# Designing a nanobody against a SnoaL-like protein

The target was a SnoaL-like domain-containing protein from Actinomycetes: MTSGDLATRYLTEVSNERDPERRRKAIEGLFDEAIRYVDQDGPVDGREAFIRRIDDLAALMGPATLFSLKRPAQGVDDLLVFHWQLGTPDDDPVLGGSDVAIVRNGRITRLYAVLD

The starting nanobody, numbered sequentially along its chain, was: QVQLQESGGGLVQPGGSLRLSCAASGFTIRSYILGWFRQAPGKEREFVAASGWISGSTNYADSVKGRFTISTDNAKNTVYLQMNSLNSGDTAVYYCAALRGLGLYYTDPSKYDYWGQGTQVTVSS

All structures and binding outcomes described here were computed, and none was measured.

## CDR3 and its neighbouring loops

The first design combined two CDR3 substitutions, G103S and T107E. G103 had only grazed target Q40, D41 and L60, and T107 had no lasting contact. The variant was predicted to bind more tightly than the starting nanobody and became the running best.

S103 formed a hydrogen bond to target D41, while E107 stayed off the interface. Binder L102 gained contact with target L57 and L60, and binder W53 with target V94, although binder L104 stopped resting against D41. A small hydroxyl group suits a carboxylate, making serine the likelier contributor, but neither substitution was tested alone.

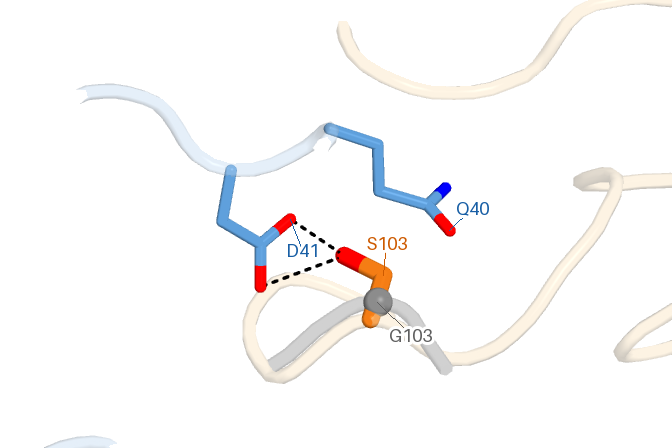
G103S beside target Q40 and D41, with the old side chain in gray, the new one in orange and target residues in blue. Each close-up shows one of several predicted models, with close polar atoms joined by dashes; a bond that most other predictions lack is treated as absent in the text.

The next design paired I54A in CDR2 with S103L. I54 had rested against target T65 and L86, and S103 had bonded to target D41. For predicted binding, the pair was strongly detrimental and was dropped.

A54 touched target V94. L103 lay against target Q40 and D41 without the hydrogen bond, and binder L102 lost target L57 and L60. Shrinking one hydrophobic side chain and placing another beside a charge could both have been costly.

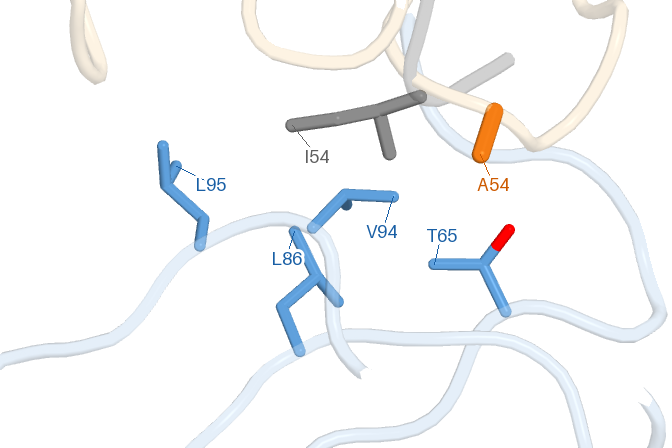
I54A with target T65, L86, V94 and L95.

L102D put an acid into CDR3, where leucine had touched target L57, L60 and M61 and bonded through its backbone to target Q40. According to the prediction, the variant bound far worse than the running best.

It could not be placed reliably on the target. Burying a charge among hydrophobic side chains probably cost too much, since aspartate must shed its water without finding a compensating partner.

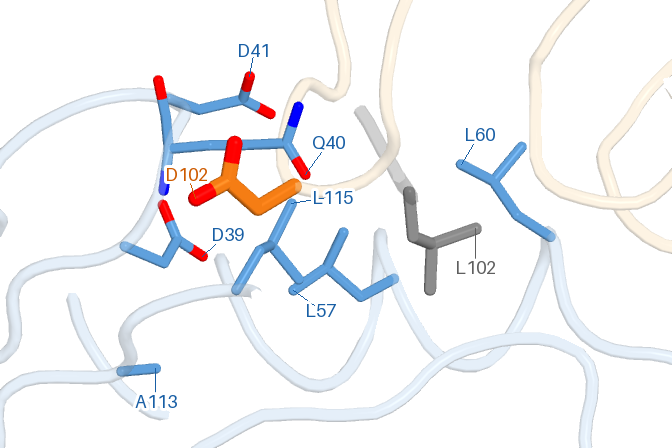
L102D laid onto the earlier design's pose, with target D39, Q40, D41, L57, L60, A113 and L115.

In CDR1, R30T replaced an arginine that had bonded to the backbone of target D92 and leaned on target V94. The variant was modelled to bind about as tightly as the running best and was not carried forward.

T30 only brushed V94. Binder I54 gained target M61, while binder L102 lost target L57. The arginine's contacts apparently added little, a reminder that a hydrogen bond to the target may merely replace one to water.

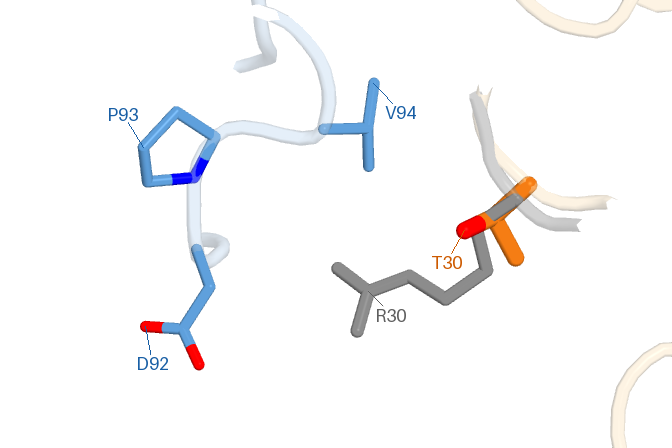
R30T with target D92, P93 and V94.

## Around target L60 and L115

S57I in CDR2 came together with G101R in CDR3. S57 had lightly touched target L60, and G101 had skimmed target Q40, L95 and L115. The combination was detrimental to computed binding, so the running best stood.

I57 contacted target A59, L60 and M61, and R101 reached L115. However, binder R100 lost its hydrogen bonds to target Q40 and D116. A bulky replacement for glycine may have distorted CDR3, though the two effects could not be separated.

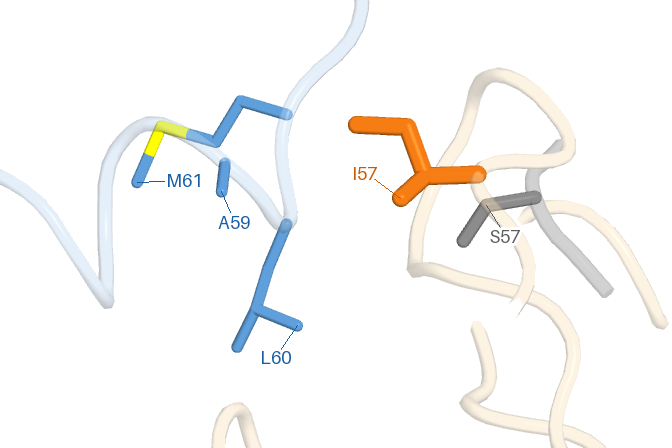
S57I with target A59, L60 and M61.

L102V shortened the side chain that sat against target L57, L60 and M61. The prediction had this variant binding better than the running best, which it replaced.

V102 kept the same partners and the backbone hydrogen bond to target Q40, so the contacts did not explain the gain. Valine, compact and branched close to the backbone, may have fitted the hydrophobic patch more comfortably or steadied the loop.

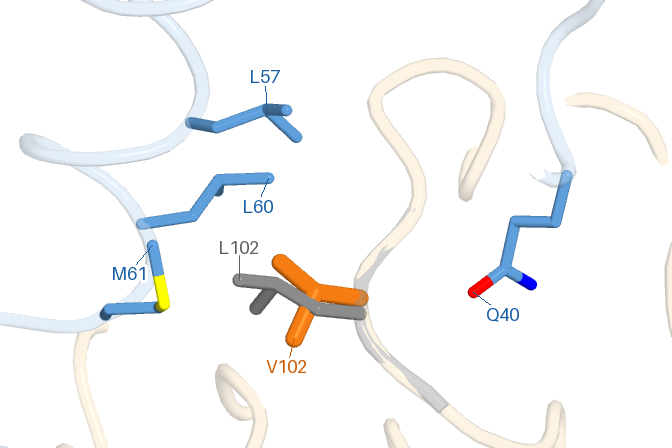
L102V with target Q40, L57, L60 and M61.

The next design combined G52S and S57K in CDR2 with R100L in CDR3. G52 had no persistent contact, and S57 had grazed target L60. R100 had touched target L115 and formed hydrogen bonds with target Q40 and the backbone of D116. For predicted binding, the set was beneficial, and all three substitutions entered the running best.

S52 stayed off the target, and K57 bonded to the backbone of target A59. L100 kept the backbone bond to Q40 and met target L95 and L115, natural partners for leucine. Binder S31 gained a hydrogen bond to the backbone of target V94, binder I54 made a backbone-to-backbone bond with target G62, and binder S55 reached L60. Meanwhile, binder W53 left target L86 and L95, and I54 left target T65. No single substitution could be credited.

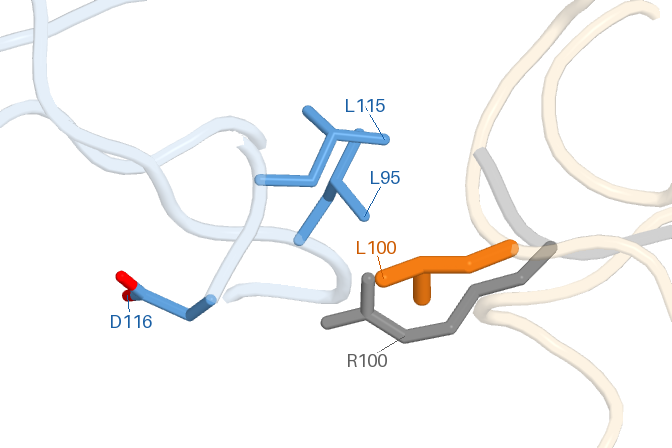
R100L with target L95, L115 and D116.

## The C-terminal side of CDR3

D108R reversed the charge of a CDR3 residue that had made no sustained contact. According to the prediction, the variant bound much like the running best, and D108 was retained.

R108 did not engage the target either. Binder S31 traded its hydrogen bond for packing against target V94 and L95, binder W53 regained target L86, and binder I54 lost target G62 and V94. Charge at this position seemed to matter little.

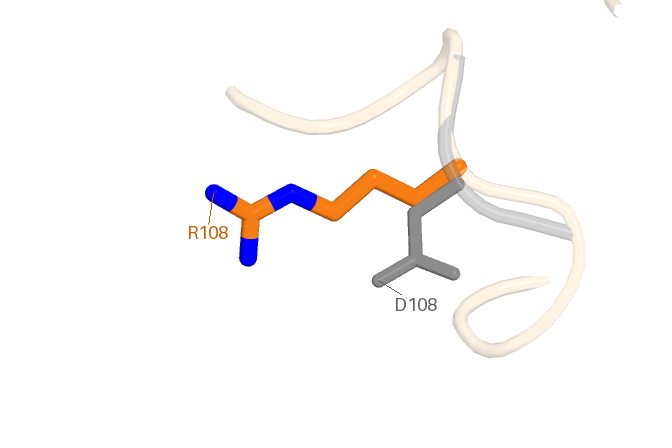
D108R, with no target residue near enough to be drawn.

Y105L replaced an aromatic ring that had lain against target D41. The modelled complex held together far less tightly than that of the running best.

L105 made no stable contact, the nanobody shifted on the target, and binder I54 lost its backbone bond with target G62. The broad tyrosine ring may have braced an orientation that leucine could not support.

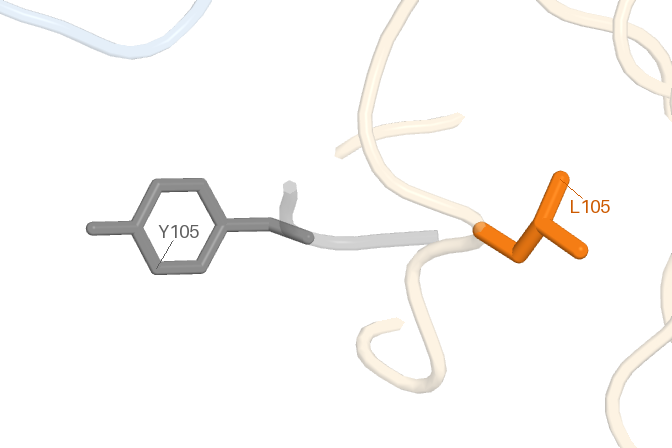
Y105L, with the old binder laid onto the new pose and no target residue near enough to be drawn.

## CDR3 between target D41 and L60

S103N exchanged the serine bonded to target D41 for a larger polar residue. This substitution was highly detrimental to predicted binding.

N103 still bonded to D41, but binder L100 lost its backbone bond to target Q40. Hydrogen bonding alone was apparently insufficient, and the larger amide may have displaced the surrounding loop.

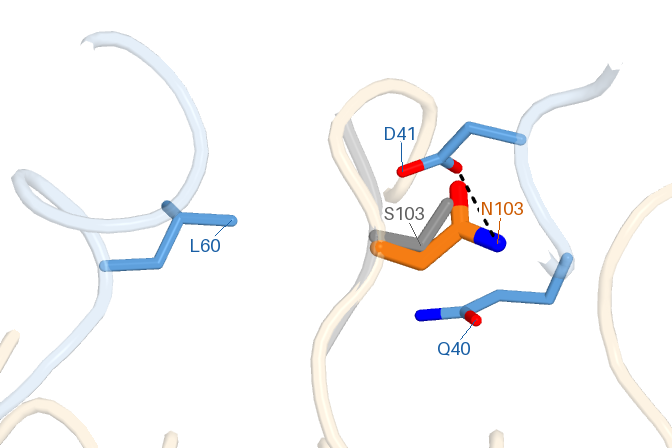
S103N with target Q40, D41 and L60.

V102N placed an amide where valine had touched target L60 and M61 and bonded through its backbone to target Q40. The variant was computed to bind far worse than the running best.

N102 touched L60 and bonded to its backbone, and binder I54 gained target L86, but position 102 lost Q40 and M61. As with aspartate, a polar group probably suited this hydrophobic patch poorly, even with a new hydrogen bond.

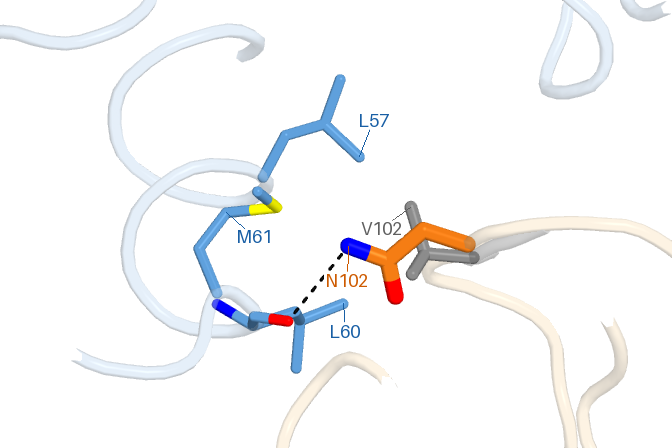
V102N with target L57, L60 and M61.

Another design combined S31Y, S103R and L104N. S31 had bonded to the backbone of target V94, and S103 to target D41. L104 had touched target D56 and L60 while its backbone bonded to D41. The predicted complex was much less tight than that of the running best.

No dependable binding arrangement emerged. Crowding at either former serine and loss of the leucine's hydrophobic surface were all plausible causes, and this design could not distinguish them.

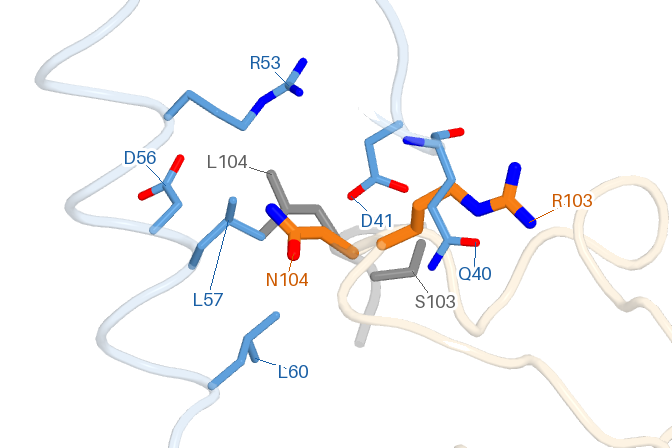
L104N and S103R laid onto the earlier design's pose, with target Q40, D41, R53, D56, L57 and L60.

S103P put a proline ring in place of the serine bonded to target D41. For modelled binding, it was severely detrimental.

The variant's position on the target was too uncertain to assign contacts. Proline has neither a hydroxyl nor a backbone NH to donate, and it restricts the backbone, so it may have disrupted both the bond and the loop's shape.

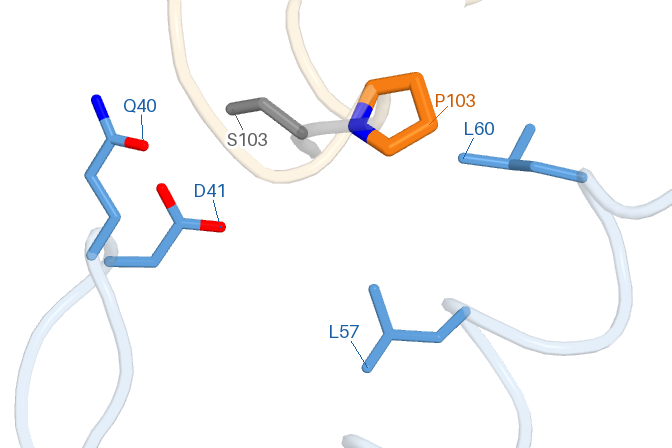
S103P with target Q40, D41, L57 and L60.

S103K replaced the same hydrogen-bonding serine with a positive charge near target D41. According to the prediction, this variant bound far worse than the running best.

A salt bridge might have seemed attractive, but no trustworthy placement was found. Lysine was probably too long for a site where serine already reached the aspartate.

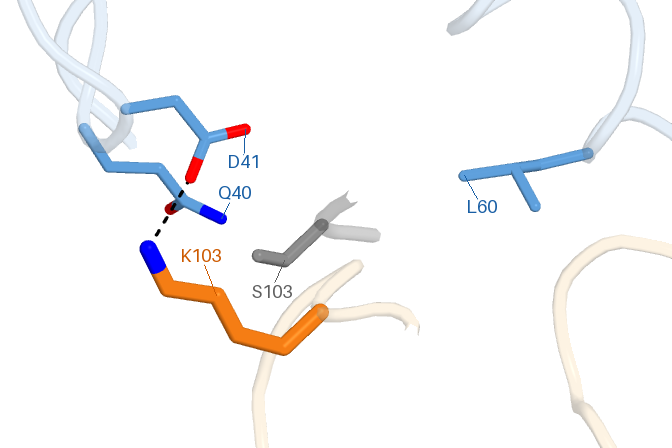
S103K with target Q40, D41 and L60.

S31T was then paired with S103N, changing the serines that had bonded to the backbone of target V94 and to target D41, respectively. The variant was expected to bind far less tightly than the running best.

Its contacts could not be modelled with confidence. Because S103N alone had already caused a large predicted loss, the result said little about S31T.

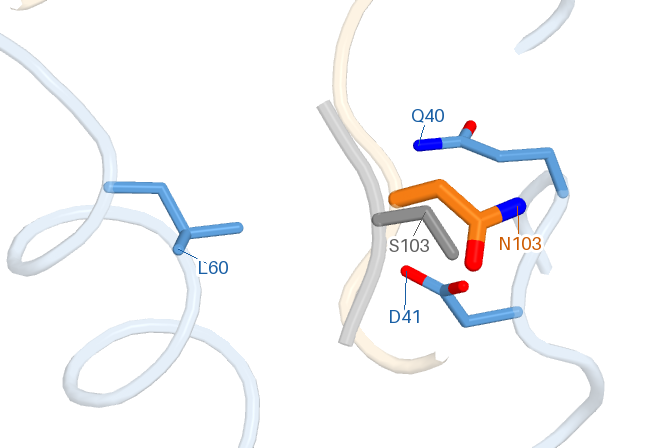
S103N in the paired design, with target Q40, D41 and L60.

## The interface as a whole

The best design overall carried G52S, S57K, R100L, L102V, G103S and T107E. It was predicted to bind far better than the starting nanobody, with a confidently modelled interface.

Its sequence was: QVQLQESGGGLVQPGGSLRLSCAASGFTIRSYILGWFRQAPGKEREFVAASSWISGKTNYADSVKGRFTISTDNAKNTVYLQMNSLNSGDTAVYYCAALLGVSLYYEDPSKYDYWGQGTQVTVSS

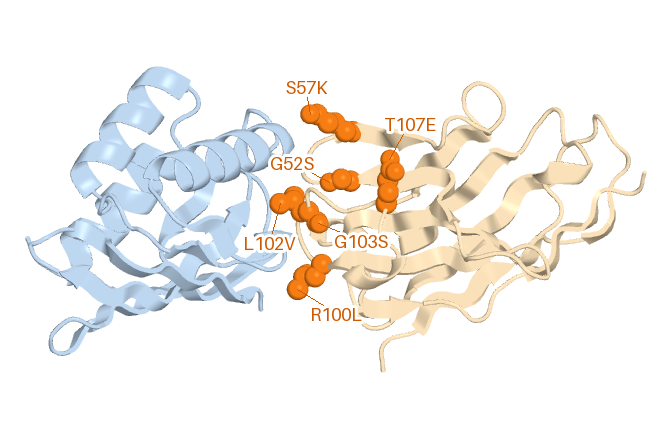
The whole final complex, with the target in pale blue, the binder in pale orange and side chains that differ from the start as orange spheres.

The predictions favored an interface carried by CDR3, with backbone hydrogen bonds to target Q40 and D41. Binder position 102 needed a hydrophobic side chain against target L60 and M61, preferably valine. Position 103 called for a small hydrogen-bond donor to D41, with serine the best tried, and position 105 favored tyrosine over leucine. Leucines at 100 and 104 covered hydrophobic target surface, while binder S31, I54 and K57 bonded to the target's backbone, although their individual contributions were not isolated. Positions 30 and 108 tolerated the substitutions tried.

The predictions argued against polar or charged residues at 102, larger side chains or proline at 103, and giving up the ring at 105. They favored compact side chains at the centre of CDR3 that left its hydrogen bonds to target Q40 and D41 intact.